# Shaping a minibinder for an ADF-H domain

The surface this binder covers centers on a helix with exposed nonpolar side chains, bordered by strands and loops rich in charged and polar residues. It belongs to an ADF-H domain-containing protein, and the binder is a 64-residue miniprotein with three helices.

Target sequence: MSSHNVNVCDITDDVKEVLKKFRFQKHTTNSALILKVNREKQTLEVDEELENVELEDLQDTLPSHQPRFIVYSYKLEHDDGRVSFPMCFIFYTPRDAHMELQVMYAGTQRALAAAVGAPRLLEVREIDELTADWLQEKLKK

Starting binder: QRVRRRGARDERRRYEEELPPNPHMTAAEMMALFRRILAKRGGQMSRREILELYLYMLRLLAEQ

Predicted starting complex, target first:
């Protein structure tokens, strides 16, 4: 038995299935899967699944004072005309969020990263940082 | 078509179920939270994972 994916919060099988479907579906727009911690159950749950959503739209959708995990299929147009949909994994954790929530989300990062096959999360501490320019900078090399 | 339907209608319920803004926690309160997490999960966490959580918590304390 491996202890590498220990979670502060569990990722239930139904959430893993939603993650799997989101990862493997053919995306044709910017799309987002937003996850939240259920503090009382100590589980992750799906908050919203959004299609055709820009990062600026997420700024209006996300709670101002609560963390979230965001799995974002980003429509990336390359200089040579190719279009790809890299999967971006974002940990939104506003600085004024309740400290217990900040800790519970942070302690769940590794298990969620493993579940989506990401090496790490892109941390965002201020909602106005969540922009296409910011994401493009993070995706360079 | 960007936001389907859920955000606006559930907004009040979301705020009522989540802890209010409170980015301030004493070191004693943080250690109590850390011990509570370890009591539930510590037997399943490697030393590295425990250290990483602890260091993240120290960063949060330094930021307040």

None of these binders has been made or tested, and both the structures and the effects on binding are computed. Each variant mutates the baseline, meaning the best binder so far, and is compared with it.

## 1. V3->L and E49->Q

Judged against the baseline, the variant with V3->L and E49->Q has a predicted hold that is neither firmer nor looser. Loop position 3 only grazes target L50 as valine, and L50 and E51 as leucine. In helix 3, position 49 trades contact with target R110 for a hydrogen bond to target N7, perhaps an even exchange. Neither mutation is kept.

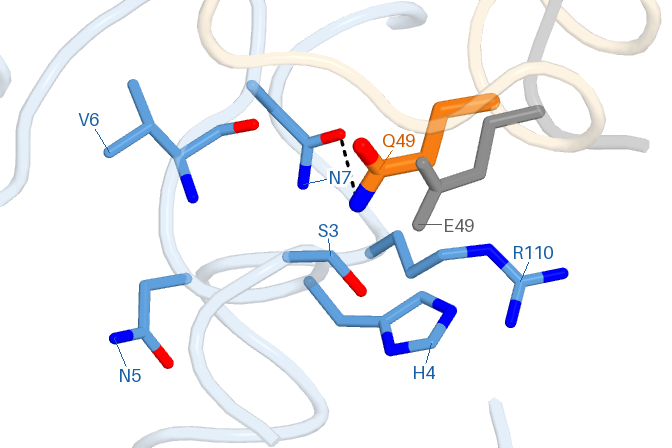
E49->Q, with the old side chain in gray, the new one in orange, and target residues including N7 and R110 in blue. Here and below, any dashes link polar atoms that lie close in one sampled model; the discussion ignores those that don't recur across predictions.

## 2. E18->Y

Carrying E18->Y, the binder forms a modelled interaction that roughly matches the baseline's. The helix 1 glutamate brushes target K36 and Q66, and tyrosine brushes only Q66. The ring seems to find nowhere to bury itself, and the baseline stands.

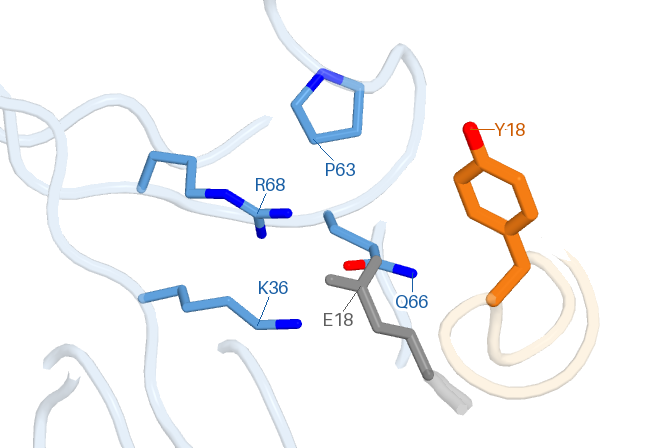
E18->Y with target K36, P63, Q66 and R68.

## 3. R41->L

Set against the baseline, R41->L gives indistinguishable predicted binding. The helix 2 arginine forms a salt bridge with target D10, hydrogen-bonds to the backbone of target N7 and V8, and rests against V8. Leucine keeps only the nonpolar contact with V8. The polar links may add little because water competes for them. The mutation is not kept.

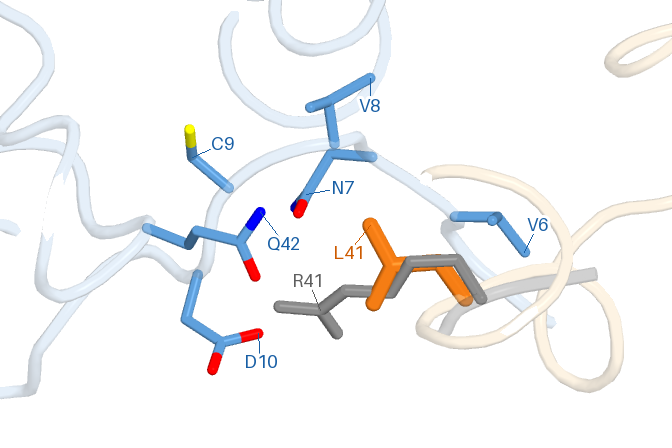
R41->L with target N7, V8, D10 and their neighbors.

## 4. P23->G

With P23->G, the predicted hold on the target is firmer than the baseline's. In the loop between helices 1 and 2, proline sits against target D96, whereas glycine lightly touches target R95, D96, A97 and M99. These faint contacts do not explain the gain, though removing the rigid ring may let the loop settle more comfortably. This variant becomes the baseline.

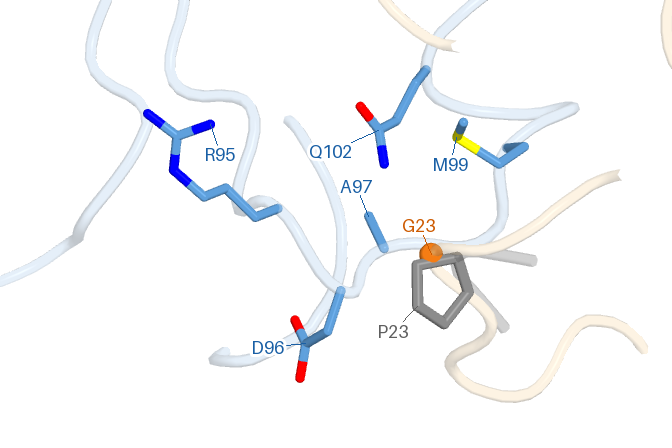
P23->G with target R95, D96, A97 and M99.

## 5. N22->G and E49->D

With N22->G and E49->D together, the modelled interaction is stronger than the baseline's. At loop position 22, glycine keeps a backbone hydrogen bond to target D96, but gives up one to M99 and a contact with H98. In helix 3, E49 now only skims the target, while the shorter aspartate hydrogen-bonds to target N7 and forms a salt bridge with R110.

A more pliable loop, a better-placed charge or both could be responsible. Both mutations carry forward.

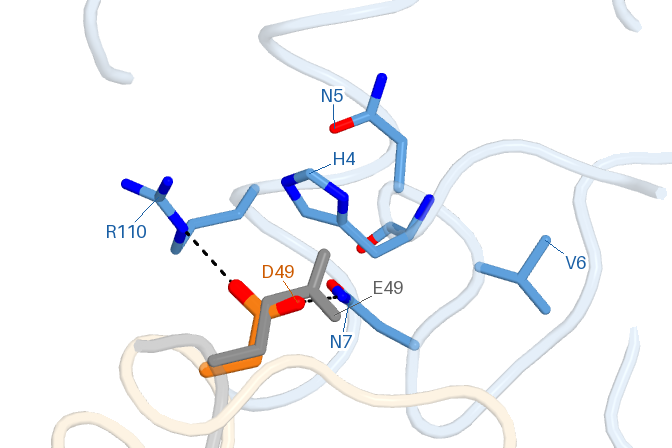
E49->D with target H4, N7, R110 and their neighbors.

## 6. L53->G

The L53->G variant's computed binding is far inferior to the baseline's. The helix 3 leucine makes only light contact with target V8, V103 and G107, yet with glycine the binder cannot be reliably placed on the target. Glycine tends to destabilize helices and leaves a cavity, so the damage may be to the binder's own fold. Leucine stays.

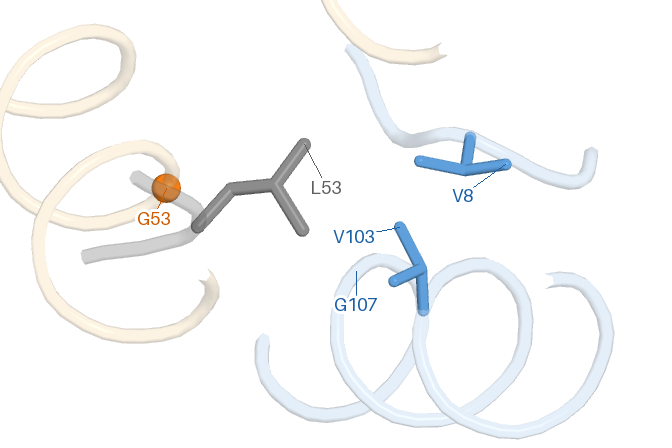
L53->G with target V8, V103 and G107.

## 7. R59->H

Relative to the baseline, R59->H loosens the predicted hold. The helix 3 arginine forms a salt bridge with target E123, despite lying near the positive target R125. Histidine, shorter and mostly neutral, merely grazes R125.

Elsewhere, binder R5, K40 and D49 lose polar links, while G23, M25 and M30 gain contacts. The missing bridge is a plausible cause, though perhaps not the only one. The mutation is dropped.

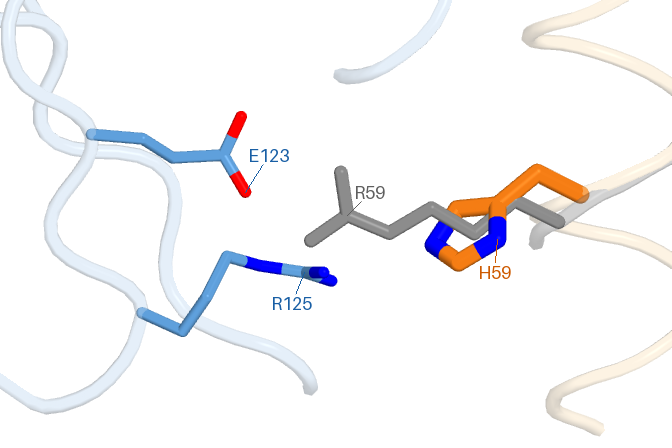
R59->H with target E123 and R125.

## 8. R6->P and I37->R

Carrying R6->P and I37->R, the binder is expected to interact more weakly than the baseline. Proline removes loop position 6's salt bridges with target E49 and E51. In helix 2, I37 only brushes target V8 and V103. Arginine there pairs with target E100, contacts M104 and hydrogen-bonds to Q42 and the R39 backbone, but also approaches R39's positive charge.

The binder shifts, and its R36 and K40 lose their own links to target E100 and Q42, so the arginine may simply take over its neighbors' partners. The two mutations' effects cannot be separated, and neither is kept.

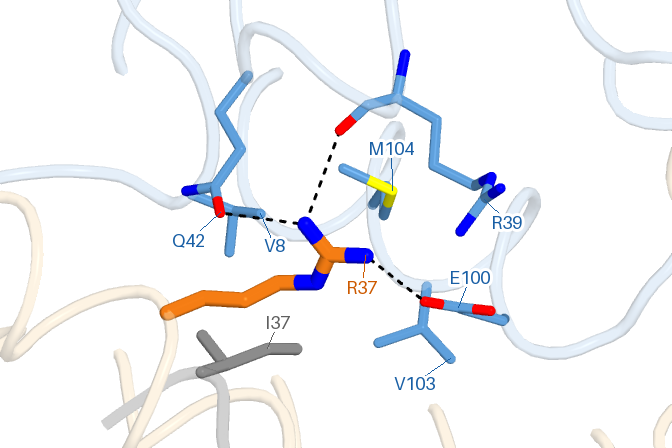
I37->R with target R39, Q42, E100 and M104.

## 9. E18->A

Predicted binding for E18->A is about level with the baseline's. In the current baseline, binder E18 forms a salt bridge with target R39, while alanine just grazes target Q66. That bridge appears to contribute little. The baseline is unchanged.

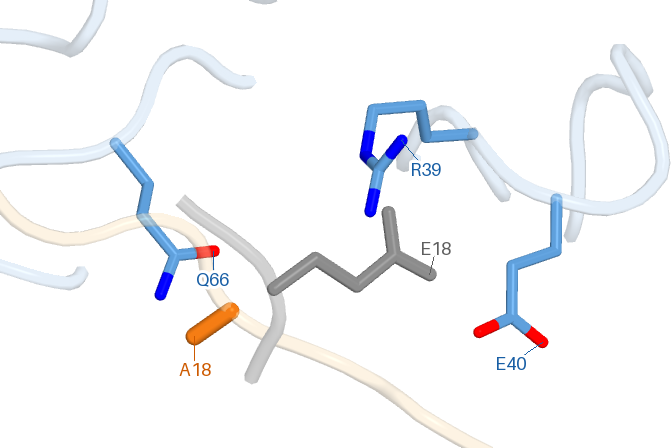
E18->A with target R39, E40 and Q66.

## 10. L33->F

The L33->F variant's modelled hold is about as firm as the baseline's. The helix 2 leucine lies against target E100 and V103, and phenylalanine also reaches M104. Binder M25, M30 and L53 gain contacts, but D49 loses its hydrogen bond to target N7. The surface seems to accept extra bulk without rewarding it, and leucine remains.

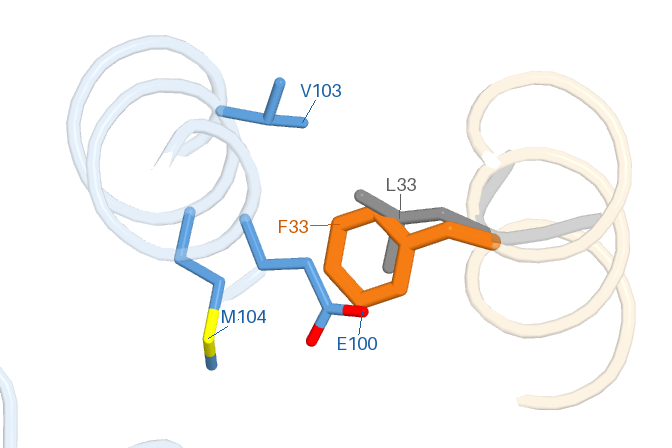
L33->F with target E100, V103 and M104.

## 11. E63->F

With E63->F, the predicted interaction is far weaker than the baseline's. Near the end of helix 3, glutamate forms salt bridges with target R95 and R125, whereas phenylalanine finds no lasting contact. The binder shifts, and its R59 loses the bridge to target E123. These charge pairs probably hold this end of the helix in place. Glutamate stays.

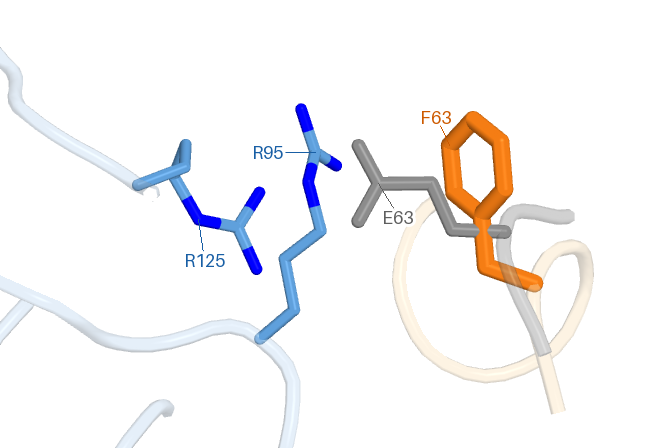
E63->F with target R95 and R125.

## 12. Y15->E

Set against the baseline, Y15->E shows superior computed binding. The helix 1 tyrosine has no consistent partner, while glutamate rests against target L101. Nearby, binder R12 gains a salt bridge with target D47 and a hydrogen bond to the T61 backbone.

Better seating of helix 1 may outweigh two apparent costs: binder E11 comes near the like-charged target E45, and binder R5 loses its bridge to target E48. This variant becomes the baseline.

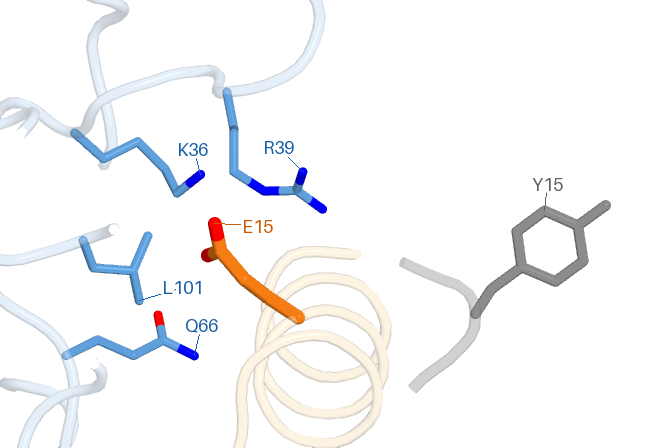
Y15->E, with the old binder laid onto the new pose, beside target K36, R39, Q66 and L101.

## 13. V3->M

V3->M leaves the predicted hold neither firmer nor looser than the baseline's. The loop valine now shares a backbone hydrogen bond with target E49, while methionine makes no persistent contact. Binder R12, E15 and M45 also lose contacts, so the contacts do not explain the tie. Valine remains.

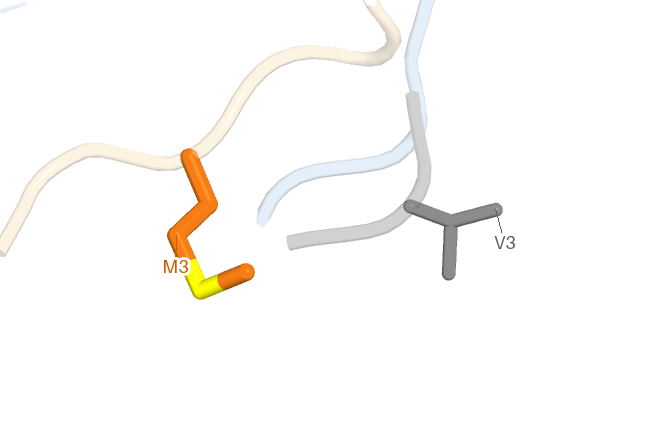
V3->M, with the old binder laid onto the new pose and no target residue close enough to draw.

## 14. Y56->L

Carrying Y56->L, the binder forms a stronger modelled interaction than the baseline. Both side chains sit against target A106 from helix 3, so the differences lie elsewhere. Binder E15 gains a salt bridge with target R39, L19 meets target E100, and G23 forms a backbone hydrogen bond with target M99, while binder E16, K40 and R41 lose contacts. The smaller leucine may let the whole binder settle better, and it carries forward.

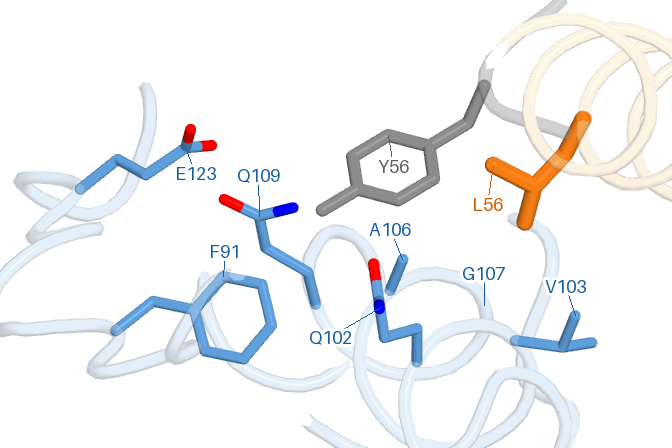
Y56->L with target Q102, V103, A106 and their neighbors.

## 15. R4->M

The R4->M variant is indistinguishable from the baseline in predicted binding. Either side chain at this loop position only skims target E48, so the charge seems to matter little. The mutation is not kept.

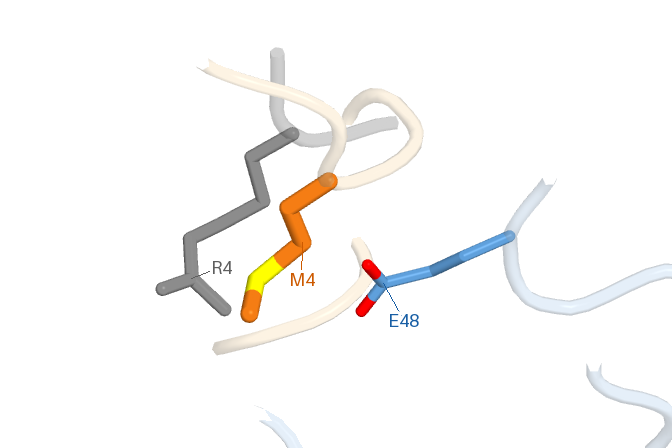
R4->M with target E48.

## 16. E11->D

With E11->D, the expected hold is much the same as the baseline's. The helix 1 glutamate lies near the negative target E45, while aspartate only brushes target K36. Any repulsion relieved is probably mild, and the baseline stands.

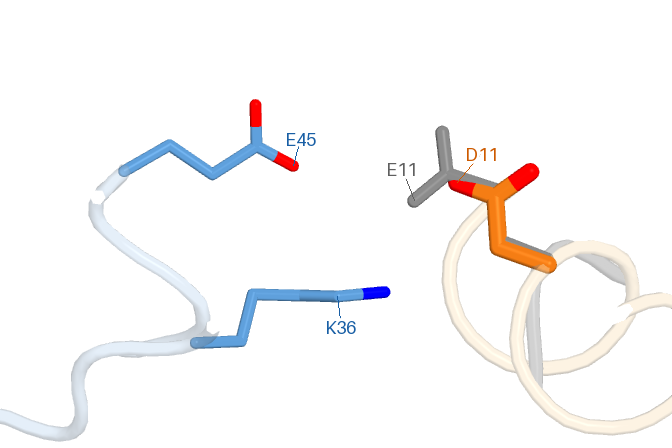
E11->D with target K36 and E45.

## The resulting binder

The best design is variant 14, which combines Y15->E, N22->G, P23->G, E49->D and Y56->L. Its predicted binding is far better than the starting binder's, and its interface is modelled with confidence.

Final binder: QRVRRRGARDERRREEEELPPGGHMTAAEMMALFRRILAKRGGQMSRRDILELYLLMLRLLAEQ

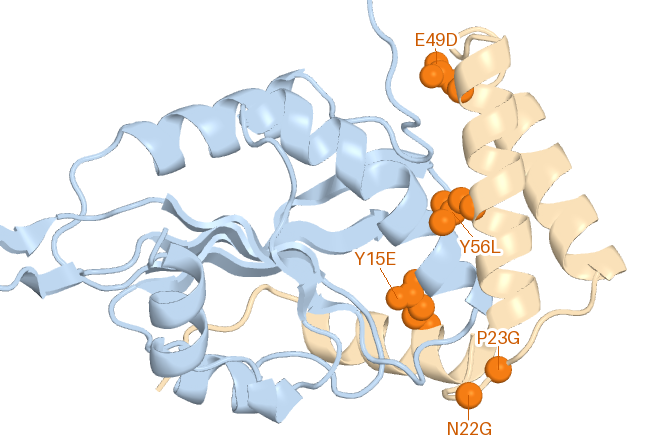
The final complex, with the target in pale blue, the binder in pale orange and side chains that differ from the start as orange spheres.

## What this target wants

The predictions favor a nonpolar center. Binder L19, M25, M30, L33, L56, M57 and L60 cover the target helix from M99 to A106. Leucine is preferred over tyrosine at 56, and extra bulk at 33 brings no clear benefit. In the adjoining binder loop, glycines at 22 and 23 make backbone hydrogen bonds to target D96 and M99, though only G23 is assessed alone.

Around that center, the models favor complementary charges: an acid at binder position 63 for target R95 and R125, arginine at 59, and glutamate at 15 near target R39 and L101. The case for 59 and 63 rests on their variants, since their salt bridges are not among the final model's contacts. That model also pairs binder R12 with target D47 and E48, R36 with target E100, and E52 with target R110.

The predictions argue most strongly against glycine at 53 and phenylalanine at 63, and also against histidine at 59 and the combination of R6->P with I37->R. They are largely indifferent to the changes tried at binder positions 3, 4, 11, 18 and 41. Contacts alone are therefore an incomplete guide: in these models, the well-connected R41 is replaceable, while the lightly touching L53 is worth protecting.